The starting design is a nanobody modelled against a BON domain-containing protein from Chloroflexota. Its CDR3 lies across the target's strands and along the loop at the end of the chain, with CDR1, CDR2 and part of the framework touching down around it. Every structure and binding effect here is a computed estimate that experiments would have to confirm.

Target sequence: MEGNDLSLAGGARSFEIHVRGHLNSKWSDWLGGLEMKLLDGGEMVLCGPIVDQAALIGVLNKLNRLNLTLISVNEVKEED

Starting nanobody: QVQLVESGGGLVQAGGSLRLSCAASGSIISLFPAGWYRQAPGKQRELVATINSAGSPQYADSVKGRFTISRDNAKNTVYLQMNSLKPEDTAVYYCRHFDYRGREFRGYWGQGTQVTVSS

Structure prediction before any mutation:
Amino acid sequence: MEGNDLSLAGGARSFEIHVRGHLNSKWSDWLGGLEMKLLDGGEMVLCGPIVDQAALIGVLNKLNRLNLTLISVNEVKEED
Amino acid sequence: QVQLVESGGGLVQAGGSLRLSCAASGSIISLFPAGWYRQAPGKQRELVATINSAGSPQYADSVKGRFTISRDNAKNTVYLQMNSLKPEDTAVYYCRHFDYRGREFRGYWGQGTQVTVSS
Repeated sequence: MEGNDLSLAGGARSFEIHVRGHLNSKWSDWLGGLEMKLLDGGEMVLCGPIVDQAALIGVLNKLNRLNLTLISVNEVKEED
Repeated sequence: QVQLVESGGGLVQAGGSLRLSCAASGSIISLFPAGWYRQAPGKQRELVATINSAGSPQYADSVKGRFTISRDNAKNTVYLQMNSLKPEDTAVYYCRHFDYRGREFRGYWGQGTQVTVSS
């Protein structure tokens, strides 16, 4: 159990990524199945499981290749 | 506030089927992403299946073709249909939901339901 507690950031980690720009939902598969919520003002929030830092960097590189401007990256806040 | 309650787990022989349910309250499950994770003894919790707000599913490679995620909007419930079960599927299965409010996503877990697949 201790290993699971120490590795909660590993297998169950989820991130919220806020960008300027919109993609339609078909890009979700290419981006690892992340939820994509379109916001007013031409912004978008992506949310979903990202298992480690290498996976996070991979997603960010893909967003950059699509010319989306990164606004923020945060680990999803867990509620009880 | 938001609560997720899993049910439908149990003991089943290899090759059998189970359907897990995750009933949500305090959030509208169809408006936001939901999913199933599992954790076997001594292992990290791993993603099994997700369904996004548009209804599009994603699956871990180990369960593709055998498991199906779905939801019933009227019952505010997400399902995991598990067919062709293998002993390797033995784990506690957890419902996962994300709710978007206050311009950020918040994550929620259920308490888990045990699935045991005997050979």

Numbering runs sequentially along each chain, without an antibody scheme. In CDR3, the binder's F98, Y100 and F105 cover a patch that includes the target's L39, V45, C47 and V76, while R96, E104 and R106 form salt bridges with the target's E78, K77 and E79, respectively. The binder's P33 and S53 meet the target's E35, and framework residues Y37, R45 and W109 gather around the target's A12. This design is the initial parent sequence, and any mutant that ranks higher takes its place.

As a result of S53A, predicted affinity decreases. The CDR2 serine hydrogen-bonds to the target's E35 through both its backbone and its side chain, and the alanine mutant has no reliable docked position. Alanine lacks only the hydroxyl, so that small polar group probably helps hold the loop against the glutamate.

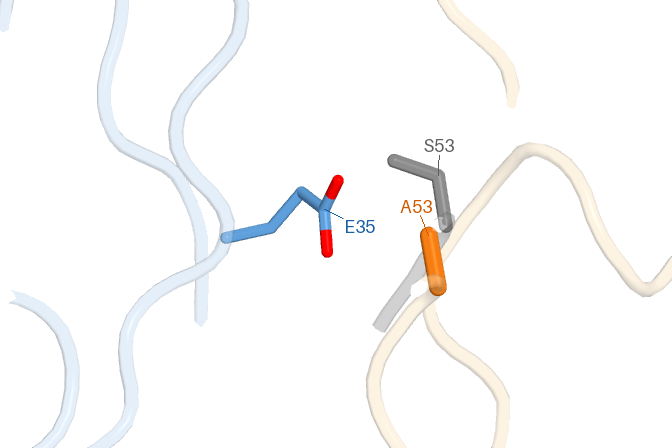
S53A beside the target's E35, with the old side chain in gray, the new one in orange and target residues in blue. In every panel, a dashed line is a polar contact in that particular model; a bond that most other predictions lack is treated as absent in the text.

Introducing R96N/R106N into CDR3 sharply lowers the expected affinity. In the parent sequence, R96 hydrogen-bonds to the target's S14 and pairs with E78, while R106 lies against K77 and pairs with E79. The mutant cannot be placed with confidence. Short, neutral asparagines cannot make salt bridges to this acidic loop, which may explain the drop, though neither edit's share is known.

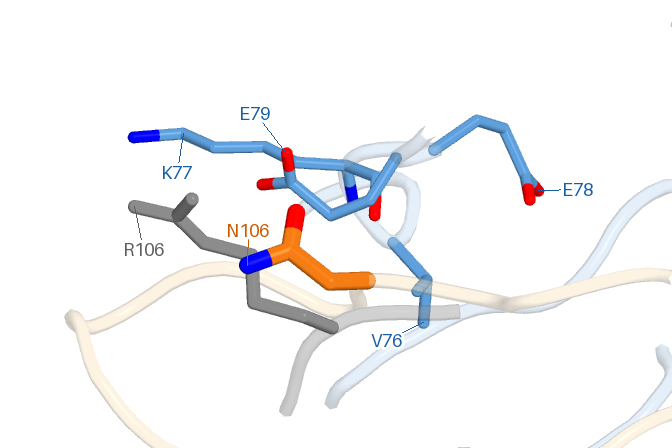
R106N laid onto the parent's pose, near the target's V76, K77, E78 and E79.

With S53Y/R103L/R106S, the binder is predicted to hold the target far more loosely. How it would sit is unclear. The edits put a bulky ring where serine meets the target's E35, replace a CDR3 arginine that only grazes E16, and shorten the side chain covering K77 and E79. Any of them could contribute.

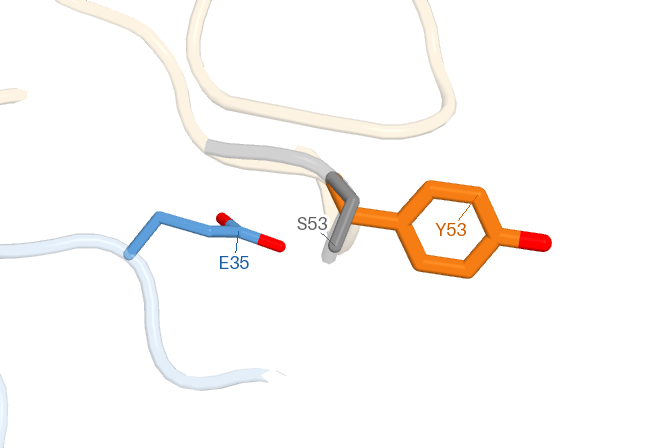
S53Y laid onto the parent's pose, next to the target's E35.

After G107R, modelled binding is much weaker. This CDR3 glycine forms backbone-to-backbone hydrogen bonds with the target's K77 and E79, and the mutant finds no convincing fit. An arginine might look attractive near so many glutamates, but main chains this close together probably leave little room for it.

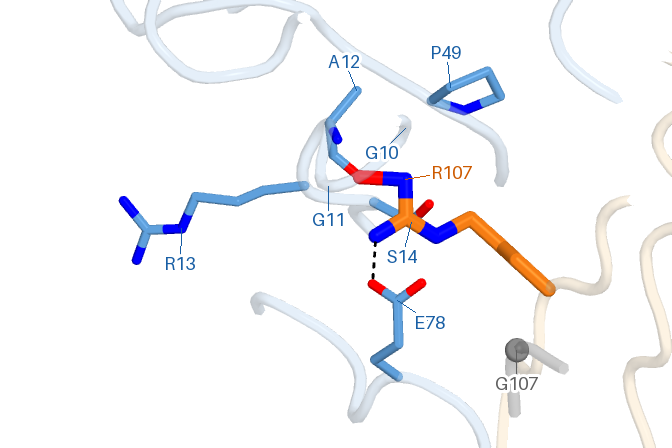
G107R among the target's G10, G11, A12, R13, S14, P49 and E78.

N52K/F98I/G107R seems to hurt predicted binding badly. The binder's N52 only brushes the target's S28 and E35, whereas F98 rests on S14, C47 and V76, a surface that isoleucine might cover less fully. The mutant's placement is uncertain. G107R causes a large drop by itself, so we learn little about the other two edits.

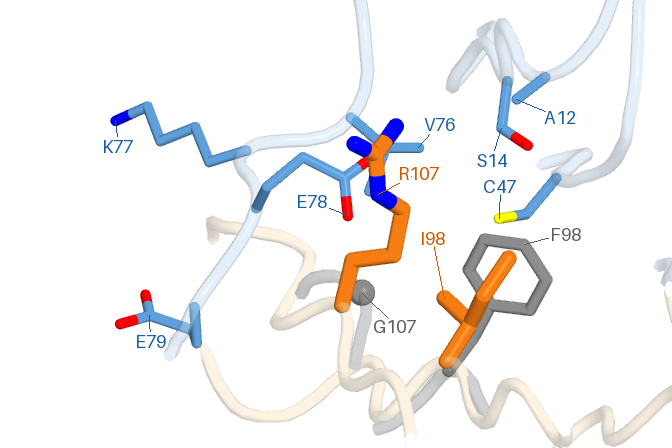
G107R and F98I laid onto the parent's pose, with the target's A12, S14, C47, V76 and K77 to E79.

For S53G/F105L, computed affinity falls far below that of the parent sequence. The CDR3 ring of F105 spreads over the target's E16, E35, K37, V45 and C47, and its backbone hydrogen-bonds to E16. No trustworthy arrangement emerges for the mutant. Leucine keeps the hydrophobic character but lacks the flat face, while glycine removes the serine hydroxyl that meets E35. Both losses could matter.

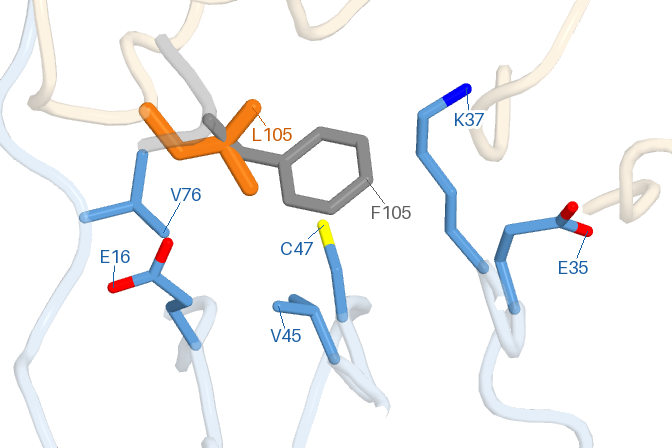
F105L with the target's E16, E35, K37, V45, C47 and V76.

As a result of R106Y, predicted affinity increases. The arginine forms a salt bridge with the target's E79 but also brings a positive charge close to K77. Tyrosine lies against both residues without either charge interaction. Relieving the repulsion while keeping a large side chain here plausibly outweighs the lost bridge. Elsewhere, the binder's S30, F32 and P33 gain contacts with the target's K37, E35 and C47, respectively, and its Q44 leaves the target's S7. This mutant becomes the parent sequence.

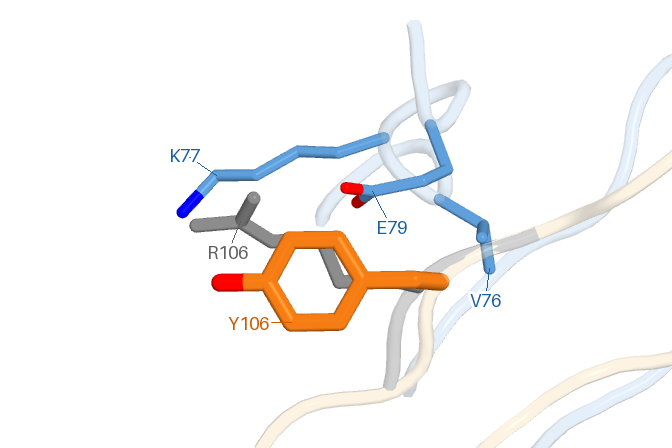
R106Y alongside the target's V76, K77 and E79.

Introducing T50I/A54Y/S56N into CDR2 raises the expected affinity. Isoleucine sits on the target's P49, as threonine did, with a more hydrophobic surface. Where alanine scarcely reaches the target's S25, tyrosine settles against S28 and M36 and hydrogen-bonds to the M36 backbone. Asparagine moves position 56's hydrogen bond from the target's D29 to S28.

The binder's E104 also gains contact with the target's K77, while the recently added CDR1 contacts disappear. Bridging the target's helix and strand with tyrosine is an appealing explanation, but this mutant cannot divide the credit. All three edits join the parent sequence.

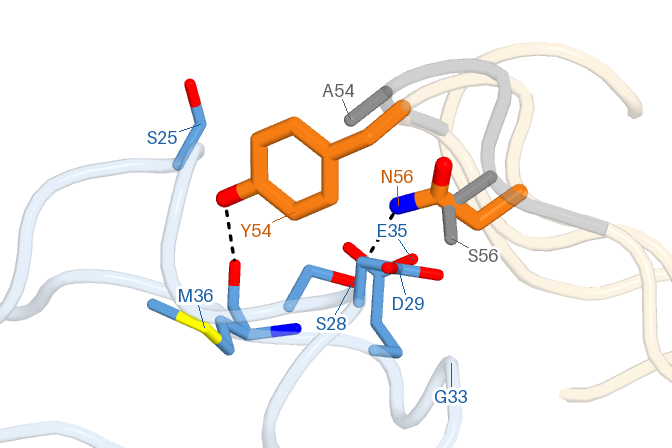
S56N and A54Y with the target's S25, S28, D29, G33, E35 and M36.

With Y54A/F105V, the binder is predicted to grip much more loosely. Back at alanine, position 54 gives up the target's S28 and M36 and has no lasting contact. V105 keeps the backbone hydrogen bond to the target's E16 and touches E16, C47 and V76, but misses E35, K37 and V45. Shrinking both aromatics seems to cost contact in two separate places.

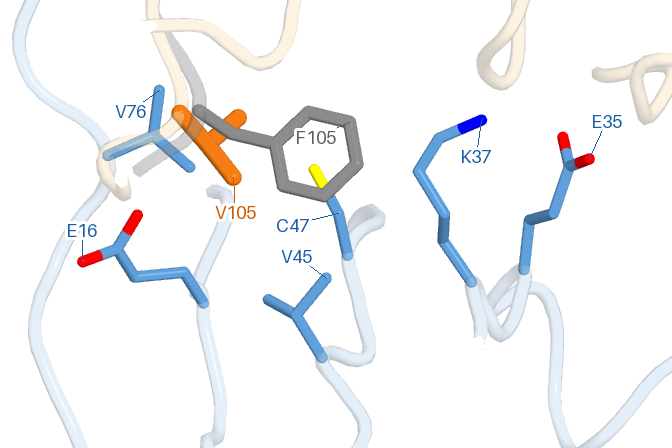
F105V with the target's E16, E35, K37, V45, C47 and V76.

After P33K/Q58V, modelled binding weakens greatly. The CDR1 proline rests on the target's E35, and the CDR2 glutamine merely skims G32 and P49. The mutant has no dependable binding position. Lysine could in principle pair with E35, but it is much longer than proline and may disturb the loop's shape. The two edits' effects remain unseparated.

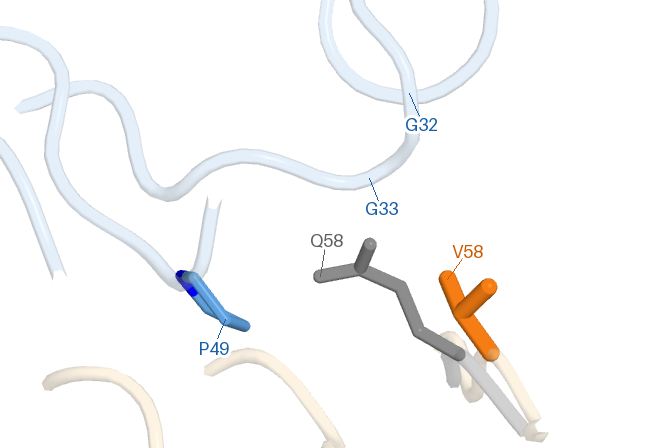
Q58V laid onto the parent's pose, near the target's G32, G33 and P49.

F105V alone seems to hurt predicted binding. Valine again keeps the backbone bond to the target's E16 and contacts C47 and V76, leaving E35, K37 and V45. The binder's F32 picks up E35, and its E104 is no longer close to the like-charged E16, but these changes apparently cannot make up for the ring. The drop is smaller than with Y54A/F105V on the same parent sequence, which suggests that Y54 contributes too.

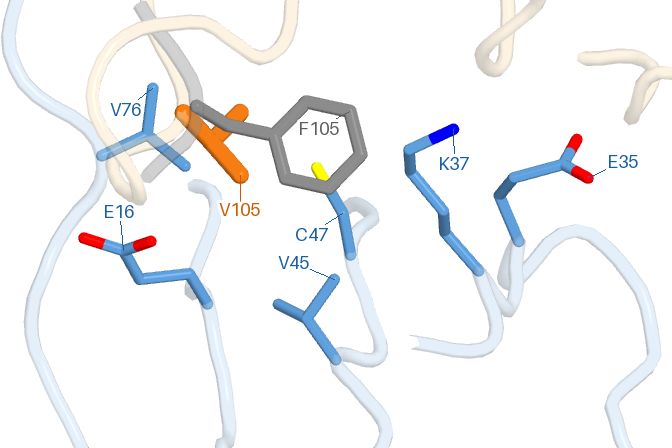
F105V surrounded by the target's E16, E35, K37, V45, C47 and V76.

For R96Y/F98Y/Y100P, computed affinity is greatly diminished, and the mutant's position on the target is unresolved. These CDR3 edits remove the charge that pairs with the target's E78, add a hydroxyl to the ring on S14, C47 and V76, and take away the ring on K37, L39 and V45. Proline could also bend the loop, so several explanations are possible.

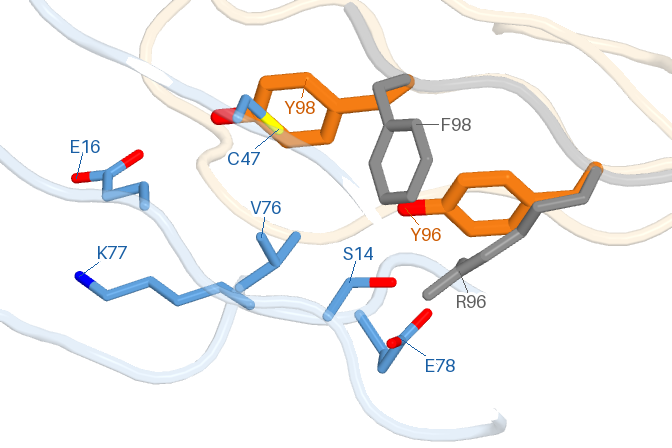
F98Y and R96Y laid onto the parent's pose, with the target's S14, E16, C47, V76, K77 and E78.

As a result of F98P/G107N, predicted affinity drops steeply, and no well-supported complex forms. Proline removes the binder's ring from the target's C47 and V76, while asparagine adds a side chain where the backbone meets K77 and E79. This fits the idea that position 107 needs to stay small, although the proline could be responsible instead.

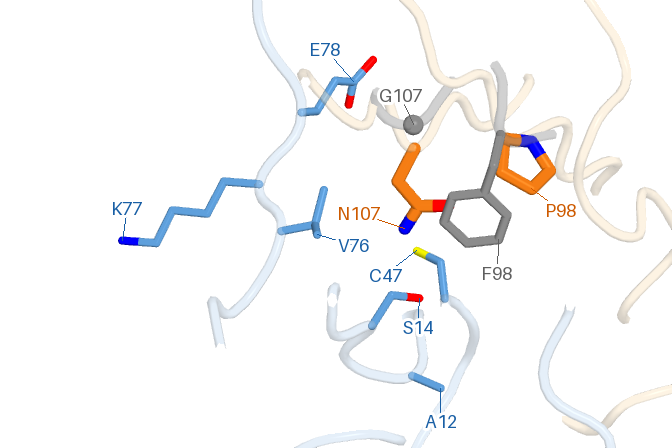
G107N and F98P with the target's A12, S14, C47, V76, K77 and E78.

Introducing L31R/R103G increases the expected affinity. In CDR1, arginine only grazes the target's E35, just as leucine did. In CDR3, R103 has a salt bridge with the target's E43 in the parent sequence, and glycine gives it up without forming a stable contact of its own. The framework's Q44 returns to the target's S7. These contacts do not explain the gain, and neither edit can be singled out. Both are carried forward.

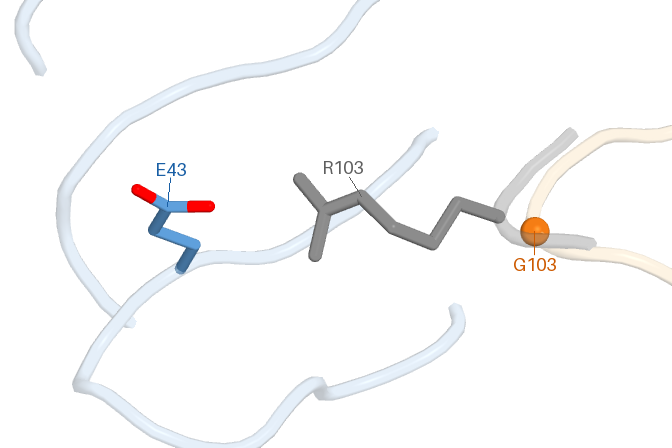
R103G near the target's E43.

With I50T/F105V, the binder is predicted to attach far more loosely. Threonine still touches the target's P49, but valine again lets go of E35, K37 and V45, and the whole nanobody shifts. The binder's R31 and F32 gain contacts along the strand carrying E35 and K37, while its Q44 leaves the target's S7 and G10 and its N52 loses a hydrogen bond to the L34 backbone.

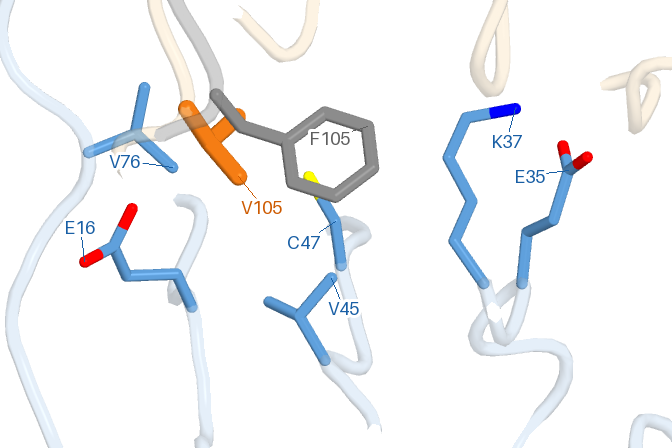
F105V shown with the target's E16, E35, K37, V45, C47 and V76.

After F105V alone on this newer parent sequence, modelled binding is much weaker. The same exchange appears: valine reaches the target's V76 but misses E35, K37 and V45. New contacts from the binder's F32, N52 and Q58 to the target's K37, S28 and G32, respectively, do not compensate. The broad ring appears to be what this patch needs. Since valine alone causes a large drop, the preceding result cannot be pinned on I50T.

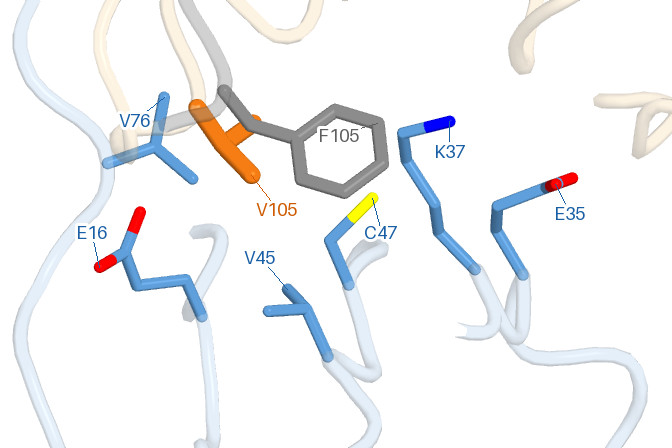
F105V against the target's E16, E35, K37, V45, C47 and V76.

The best design overall carries L31R/T50I/A54Y/S56N/R103G/R106Y. It ranks far above the start in predicted binding, with moderate confidence in the modelled interface.

Final nanobody: QVQLVESGGGLVQAGGSLRLSCAASGSIISRFPAGWYRQAPGKQRELVAIINSYGNPQYADSVKGRFTISRDNAKNTVYLQMNSLKPEDTAVYYCRHFDYRGGEFYGYWGQGTQVTVSS

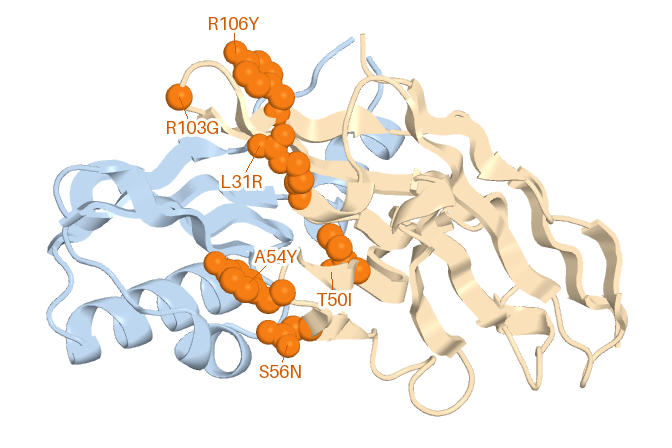
The whole final complex, with the target in pale blue, the binder in pale orange and the side chains that differ from the start as orange spheres.

For this target, the predictions favor aromatic coverage of the strands around V45 and C47. The binder's F105 has the clearest support, since valine loses ground every time it appears. F98 and Y100 share that surface, though they are only changed alongside other residues. Against the target's charged terminal loop, the predictions favor glycine at binder position 107 for a close backbone approach and a neutral tyrosine at 106 over K77. The best design also retains R96 opposite the target's E78.

In CDR2, they favor a small hydroxyl-bearing residue at 53 for the target's E35 and a tyrosine at 54 reaching S28 and M36, with I50 and N56 supported only as part of that group of edits. The changes to avoid are stripping the hydroxyl from 53, shrinking the ring at 105 and crowding 107. A salt bridge alone is a poor reason to keep a residue, since designs that give up the bridges from binder positions 103 and 106 are predicted to bind better.